The site on this target, an alpha/beta-hydrolase from Agaricomycetes, is largely nonpolar: aliphatic side chains, prolines and phenylalanines spread across helices and loops. Such a surface offers little charge to steer a partner, so a binder must match its shape without burying polar groups unpaired. The binder here is a 116-residue nanobody, numbered sequentially along its chain rather than by an antibody scheme. All structures and binding effects below are model predictions, not experimental findings.

Target sequence, possibly one domain of the protein: MSQYSATAVTLVGHSLGAALSLLDSVYLPLHLPSGTTFKTVNYGLPRVGNQAFADYVDANLKLTHINNEEDPIPTVPGMFLGFVHPAGEVHIQDSGSWDTCPGQDNNSTLCIVGDVPNVFDGDLDNHDGPYNGVTMGCKS

Starting nanobody: QVQLQESGGGLVQAGGSLRLSCAASGNYSPNWPVGWYRQAPGKEREFVAGIEGPALYYADSVKGRFTISRDNAKNTVYLQMNSLKPEDTAVYYCAAHDLLLTRAYWGQGTQVTVSS

Modelled complex:
Amino acid sequence: MSQYSATAVTLVGHSLGAALSLLDSVYLPLHLPSGTTFKTVNYGLPRVGNQAFADYVDANLKLTHINNEEDPIPTVPGMFLGFVHPAGEVHIQDSGSWDTCPGQDNNSTLCIVGDVPNVFDGDLDNHDGPYNGVTMGCKS
Amino acid sequence: QVQLQESGGGLVQAGGSLRLSCAASGNYSPNWPVGWYRQAPGKEREFVAGIEGPALYYADSVKGRFTISRDNAKNTVYLQMNSLKPEDTAVYYCAAHDLLLTRAYWGQGTQVTVSS
């Protein structure tokens, strides 16, 4: 029998696929060899869990979640329902600039919570992109 | 297919009241966020009020004067507009947001005119 060195896994998702990839990034380290490293990069990630879940992600995972312009999807479900984002937000401005957003649910106007305080301030067209010139999906 | 129909607009004197209705038909879900927006001539469309589950949202210009509510049995969202001002004159639109499919559905609009 052969032994493996540590394996690197990168998980990527958009929208509901982002939510699923985050859940997978919590699940897979519990069921894969202890030397395996994980990195998760998500686009348009909605809130997935409560404060305890977000804290677990911050303590145990390498997550980046990228929010585009005025996309309202990353603002739902609302924090008033007890949902919390993990740290690791990167927010793309209308100008195309990318801003790192320290902490959980950063309320700066340069970050999604401050830029889109509720779903009605958002623009759903931004959800598909462009993310650095790349637009998601074949919408028909 | 989702269709929204606004009603209840009209001409009213300053200080008066109107109640707008937004009736949804088709594959609408009562869990969708629904918002009221308005557009005055020569201006951009602006948010007025919104309802998302138990949460209610209001633009600063209408807080204390307008009230949004929903009757899920009738698939209808209401905007009660009190203490109307000439500045409230606009076409009022409702929009329902299917966040799962990332789509918004818009009504045709209803004219509200507030005379001084």

At the start, the binder's Pro33, Phe47, Tyr57 and His97 surround target Phe120. Its Pro54 and Ala55 lie against target Phe80, while CDR3 reaches target Leu16, Ile73, Val76, Val119 and His127. Each round makes one or more swaps in the parent, the best design so far.

## Round 1: G50T

The G50T variant is predicted to bind less tightly than the parent. Binder Gly50, in CDR2, only grazes target Phe120, and with threonine the model finds no reliable placement. A branched side chain may crowd this spot. Gly50 stays.

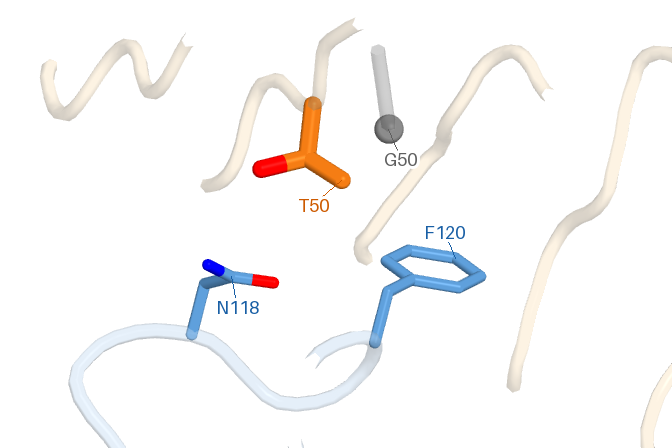
G50T near target Asn118 and Phe120, with the old side chain gray, the new one orange and target residues blue. Throughout, dashed lines are the polar contacts of just the one model drawn; some don't hold up in repeat predictions, and the text doesn't count them.

## Round 2: T102S

Variant T102S behaves in the model as the parent's equal. In CDR3, Thr102 rests against target Ile73 and His127, whereas serine only brushes these, Ser15 and Leu124. The lost methyl group seems to contribute little, and the parent is unchanged.

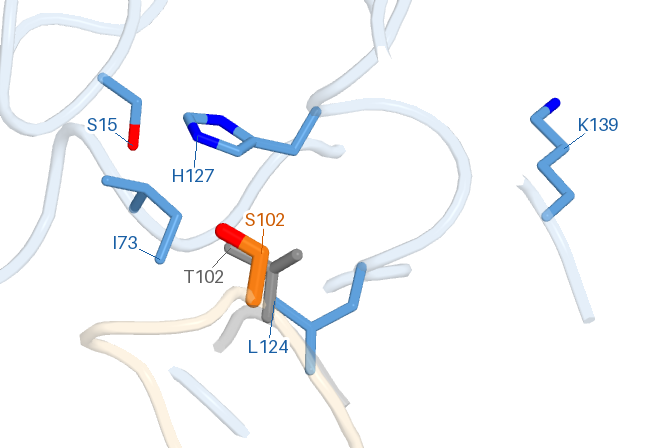
T102S with target Ser15, Ile73, Leu124 and His127.

## Round 3: P54Q/Y57W

Carrying P54Q/Y57W, the binder is expected to attach about as firmly as before. In CDR2, Gln54 gives up proline's contact with target Phe80, while the larger Trp57 keeps target Asn118 and Phe120 and adds Pro117. The pose shifts: CDR3 gains target Pro72, Pro77 and Leu81, but binder Ala55 leaves Phe80 and His97 leaves Phe120. Gains and losses may cancel, and neither swap is kept.

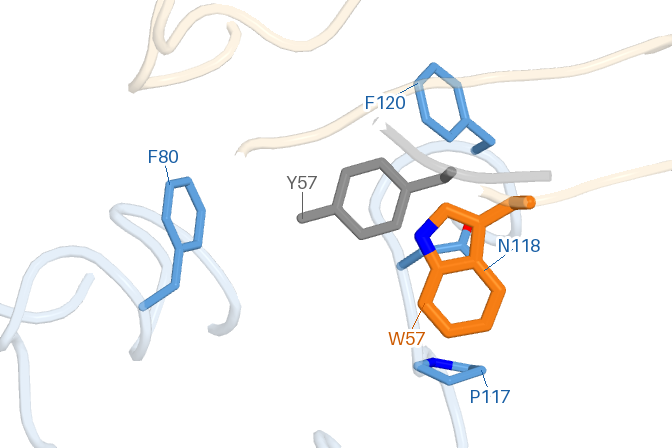
Y57W with target Phe80, Pro117, Asn118 and Phe120.

## Round 4: G35F

For G35F, the predicted call is far worse. Gly35 in CDR1 lies just within reach of target Phe120, and the variant has no dependable pose. The added ring probably takes space that the target's own ring needs. The swap is dropped.

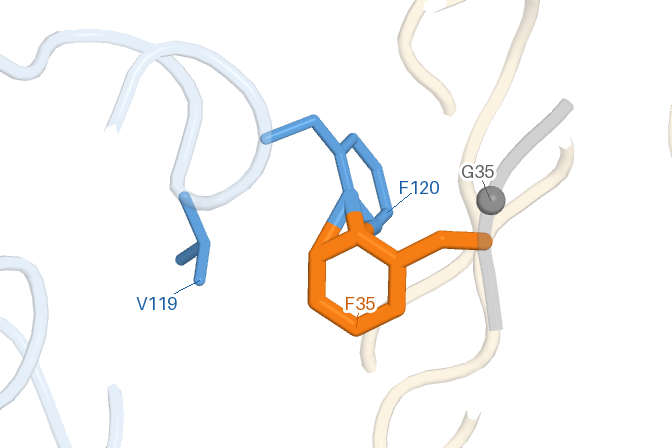
G35F beside target Val119 and Phe120.

## Round 5: A55R

Assuming the binder acquires A55R, the complex is predicted to be more stable. Ala55 in CDR2 lies against target Phe80, whereas arginine only skims target Pro117. The binder settles differently: its Glu52 meets target Val119, Leu100 meets Pro77, and Leu99 trades Ile73, Val76 and Val119 for Leu81. Arginine's own contact explains little, so the benefit may come from the new pose. This variant becomes the parent.

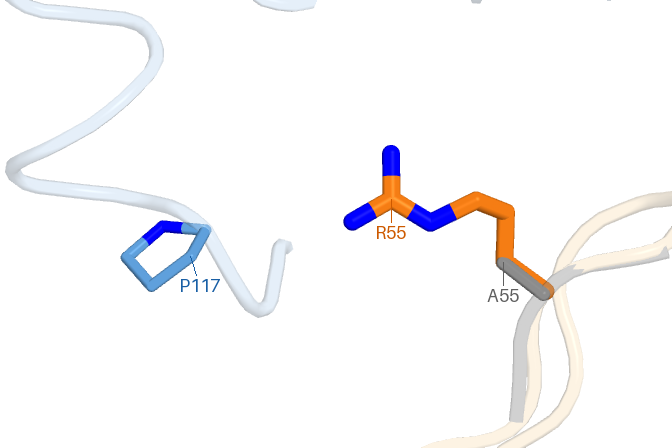
A55R near target Pro117, with the old binder laid onto the new pose.

## Round 6: G53W/L100V

When G53W/L100V is applied, predicted binding stays about the same. Gly53 in CDR2 grazes target Phe80, but tryptophan finds no lasting partner. In CDR3, the shorter Val100 loses target Pro77 and lightly touches Leu16. As the pose moves, binder Arg55 gains target Phe80 and Leu99 exchanges Leu81 for Ile73 and Val76, while Glu52 loses Phe80 and Val119. Contacts are redistributed without evident profit, and the parent stands.

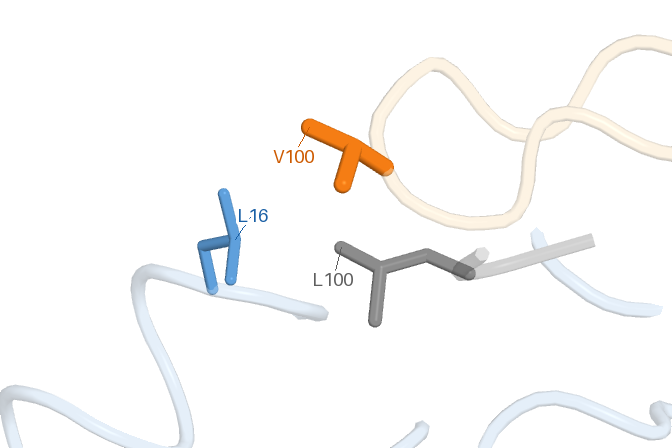
L100V near target Leu16, with the old binder laid onto the new pose.

## Round 7: P33F/E52L

The P33F/E52L variant is predicted to bind far less tightly. In the parent, Pro33 of CDR1 sits against target Val119 and Phe120, and Glu52 of CDR2 against Phe80 and Val119. The variant cannot be placed reliably. Added hydrophobicity is apparently not enough here, though either swap could be responsible. Both are discarded.

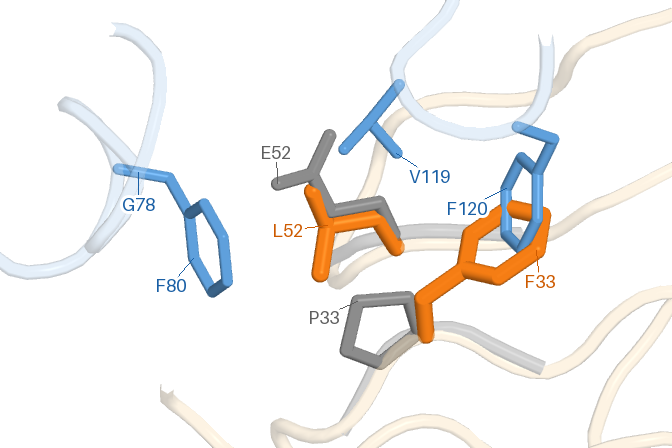
P33F/E52L laid onto the earlier pose, with target Gly78, Phe80, Val119 and Phe120.

## Round 8: P33Y/Y57F

Variant P33Y/Y57F behaves in the model as an improved binder. Where Pro33 meets target Val119 and Phe120, tyrosine spans Val76, Phe80 and Val119 and hydrogen-bonds to the Gly78 backbone. Phe57 keeps target Asn118 and Phe120 without the hydroxyl. Binder Glu52 now lies against target Asn118 and replaces its packing against Val119 with a hydrogen bond to that residue's backbone, while Arg55 bonds to the Pro117 backbone.

Tyrosine plausibly suits this patch by covering nonpolar groups while satisfying a main-chain polar group, but the two swaps are not separated. Both enter the parent.

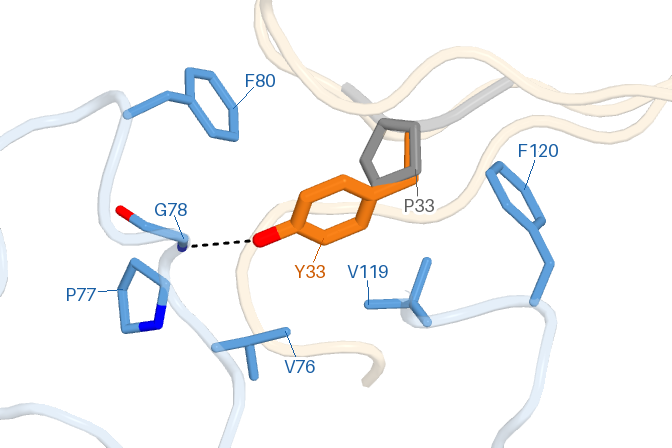
P33Y with target Val76, Gly78, Phe80, Val119 and Phe120.

## Round 9: N31Q/L101V

Carrying N31Q/L101V, the binder is expected to attach much less firmly. Asn31 in CDR1 contacts target Leu81, and Leu101 in CDR3 nestles among target Pro72, Ile73, Val76 and Val119. No credible pose remains. Valine may be too short for that cluster, although the longer Gln31 could also interfere. Neither is retained.

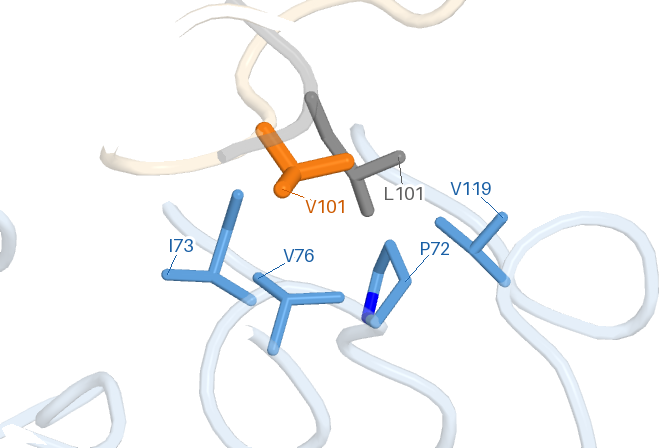
L101V with target Pro72, Ile73, Val76 and Val119.

## Round 10: L101S

For L101S, the predicted call is far worse. This swap isolates binder position 101, and again the binder cannot be placed with confidence. Small, polar serine would presumably leave target Pro72, Ile73, Val76 and Val119 without leucine's nonpolar cover. Leu101 stays.

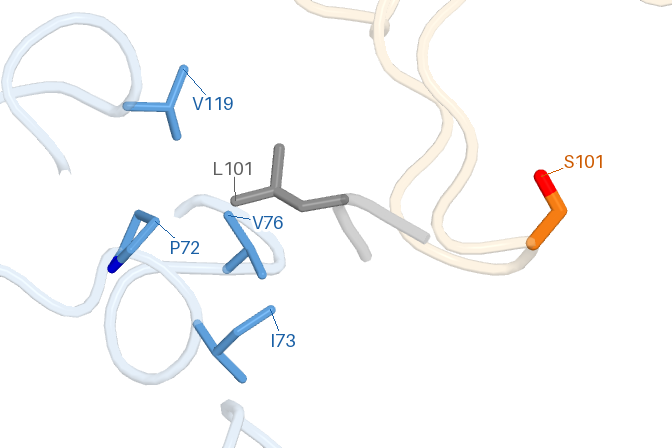
L101S laid onto the earlier pose, with target Pro72, Ile73, Val76 and Val119.

## Round 11: Y33P/G53L

Assuming the binder acquires Y33P/G53L, the modelled complex is much less stable. Proline returns to target Val119 and Phe120, giving up Val76, Phe80 and the Gly78 hydrogen bond. Leu53, like glycine, merely skims target Phe80. Binder Glu52 also loses target Asn118 and its bond to Val119. The lost contacts point toward Tyr33, though a cost from Leu53 is not excluded. The parent is kept.

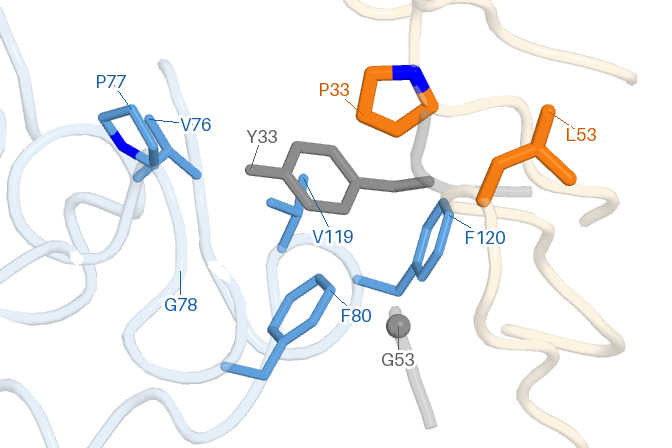
Y33P/G53L with target Val76, Gly78, Phe80, Val119 and Phe120.

## Round 12: P54S/F57L

When P54S/F57L is applied, binding is predicted to weaken. Ser54 lacks proline's contact with target Phe80, while Leu57 still reaches target Asn118 and Phe120. Binder Glu52 gains packing against target Val119, but Asn31 loses Leu81. Proline's loss was tolerated alongside Trp57 in round 3, which hints that an aromatic ring at 57 matters, although that parent differed. Neither swap is kept.

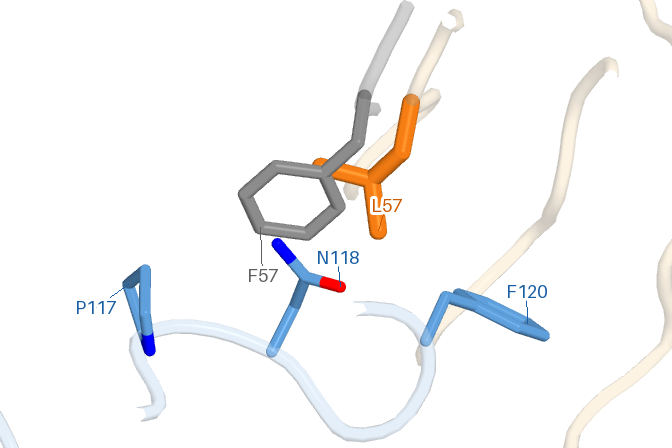
F57L with target Pro117, Asn118 and Phe120.

## Round 13: Y33F/L100I

The Y33F/L100I variant is predicted to bind far less tightly and has no trustworthy pose. Phe33 lacks the hydroxyl available for bonding to target Gly78, and Ile100 moves the branch point of the side chain that meets target Pro77. Both variants containing Phe33 fare badly, suggesting a role for the hydroxyl, but each carries a second swap. The parent stands.

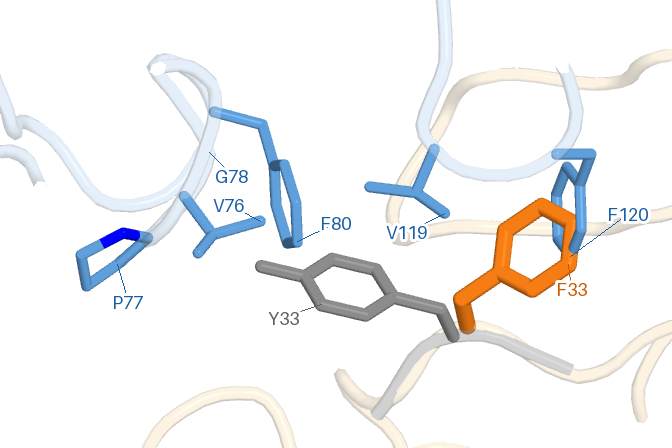
Y33F laid onto the earlier pose, with target Val76, Gly78, Phe80 and Val119.

## Round 14: S29D/G35A

Variant S29D/G35A behaves in the model as a stronger binder. At CDR1 position 29, neither serine nor aspartate holds a target contact. Ala35 turns glycine's glancing touch into packing against target Phe120, and binder Tyr33 gains that ring too. A methyl group seems to fill a gap too small for the phenylalanine of round 4, though Asp29 may contribute indirectly. Both swaps enter the parent.

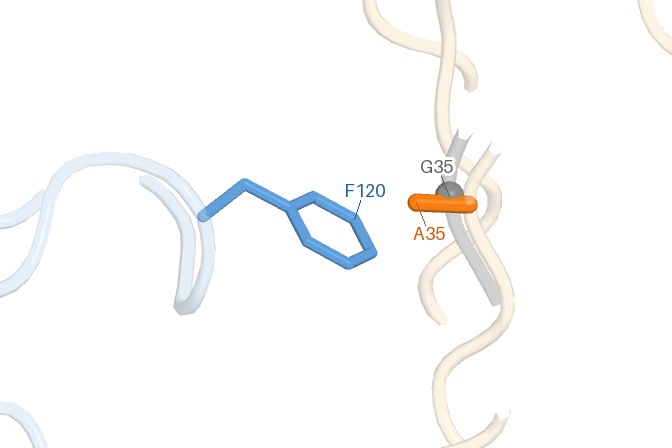
G35A beside target Phe120.

## Round 15: L100F/L101T

Carrying L100F/L101T, the binder is expected to attach much less firmly, with no convincing placement. Phe100 adds bulk where leucine meets target Pro77. Thr101 offers a shorter, partly polar side chain to target Pro72, Ile73, Val76 and Val119. The result resembles that of L101S, so threonine may be enough to explain it. Both leucines stay.

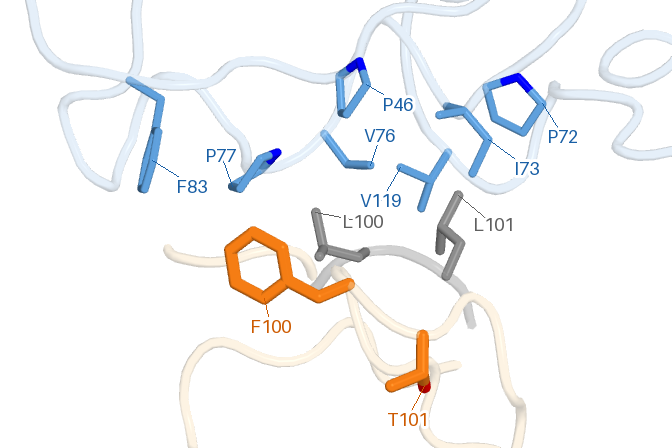
L100F/L101T laid onto the earlier pose, with target Pro72, Ile73, Val76, Pro77 and Val119.

## Round 16: G50Y/R55G

For G50Y/R55G, the predicted call is far worse. Tyr50 reaches target Asn118, Val119 and Phe120, far more than glycine does, while Gly55 forfeits the Pro117 hydrogen bond and only brushes Phe80. The pose shifts. Binder Tyr37 gains target Phe120 and a hydrogen bond to Asp121, and Glu52 gains Phe80, but Tyr33 loses Gly78 and Phe80, and Asn31 loses Leu81. The new contacts apparently cannot replace those displaced, and both swaps are dropped.

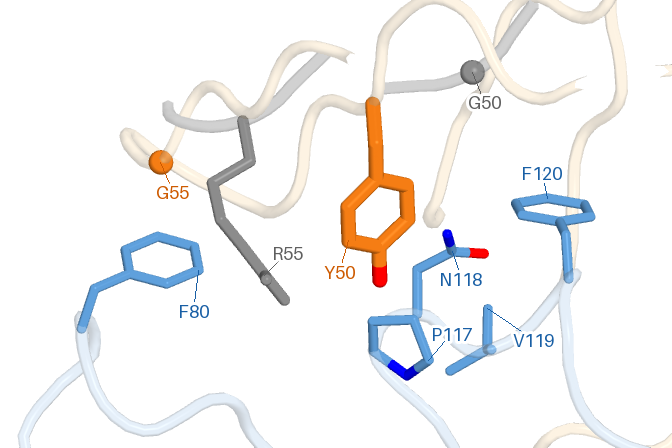
G50Y/R55G with target Phe80, Pro117, Asn118, Val119 and Phe120.

## Round 17: H97D

Assuming the binder acquires H97D, the complex is predicted to be much less stable. His97 in CDR3 makes only marginal contact with target Phe120, yet the variant has no reliable pose. That contact alone does not explain the loss. A charge beside the ring may be costly to bury, or histidine may support the loop. His97 stays.

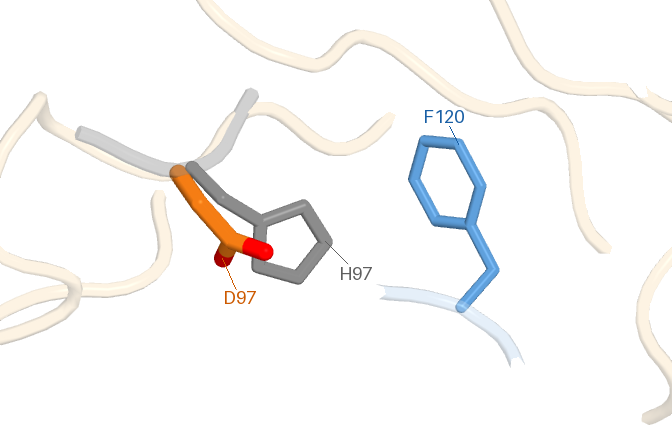
H97D laid onto the earlier pose, near target Phe120.

## Round 18: L101Y

When L101Y is applied, the modelled interaction weakens. Tyrosine keeps target Pro72, Val76 and Val119 and hydrogen-bonds to the Val119 backbone, but loses Ile73. Binder Glu52 loses its own bond to that backbone while gaining target Phe80, and Phe57 gains Pro117. One hydrogen bond thus replaces another, and the flat ring probably fits the cluster less well than leucine. The swap is not kept.

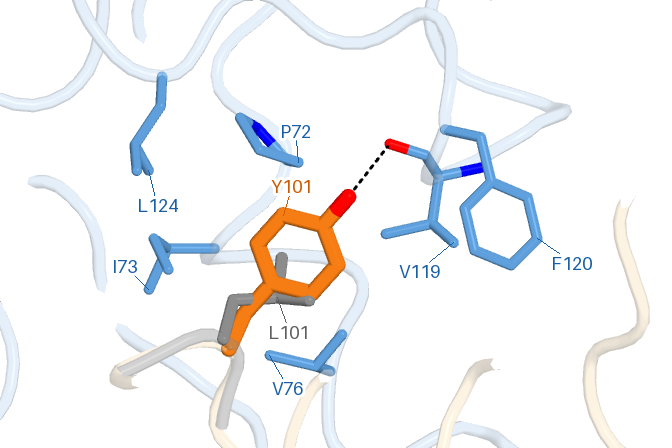
L101Y with target Pro72, Ile73, Val76 and Val119.

## The resulting design

The best design is the round 14 variant, carrying S29D/P33Y/G35A/A55R/Y57F. It is predicted to bind far better than the starting nanobody, with moderate confidence in the modelled interface.

Final sequence: QVQLQESGGGLVQAGGSLRLSCAASGNYDPNWYVAWYRQAPGKEREFVAGIEGPRLFYADSVKGRFTISRDNAKNTVYLQMNSLKPEDTAVYYCAAHDLLLTRAYWGQGTQVTVSS

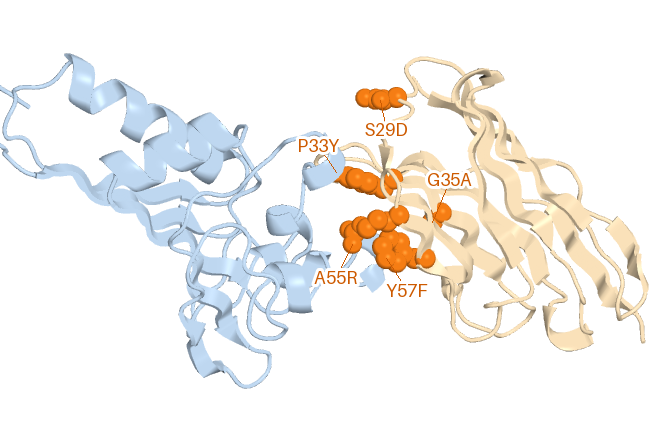
The final complex, with the target pale blue, the binder pale orange and side chains that differ from the start as orange spheres.

## What the target asks of a binder

The predictions favor a close enclosure for target Phe120, formed by binder Tyr33, Ala35, Phe47 and Phe57. Position 35 appears to suit a methyl group, 57 an aromatic ring, and neighbouring 50 glycine. At binder position 101, leucine fits the target's Pro72, Ile73, Val76 and Val119 cluster best among the residues tried. Binder Asn31, Pro54, Leu99 and Leu100 extend the cover over target Pro77, Phe80 and Leu81.

The favored polar contacts go to the target's backbone: Tyr33 to Gly78, Glu52 to Val119 and Arg55 to Pro117. Tyrosine at 33 combines such a bond with broad nonpolar contact, although its support comes only from paired swaps.

The predictions argue against a large ring at binder position 35, added bulk at 50, aspartate at 97, and shorter, polar or aromatic replacements at 101. Extra contacts or hydrophobicity alone do not improve predicted binding, particularly when they displace the existing backbone hydrogen bonds.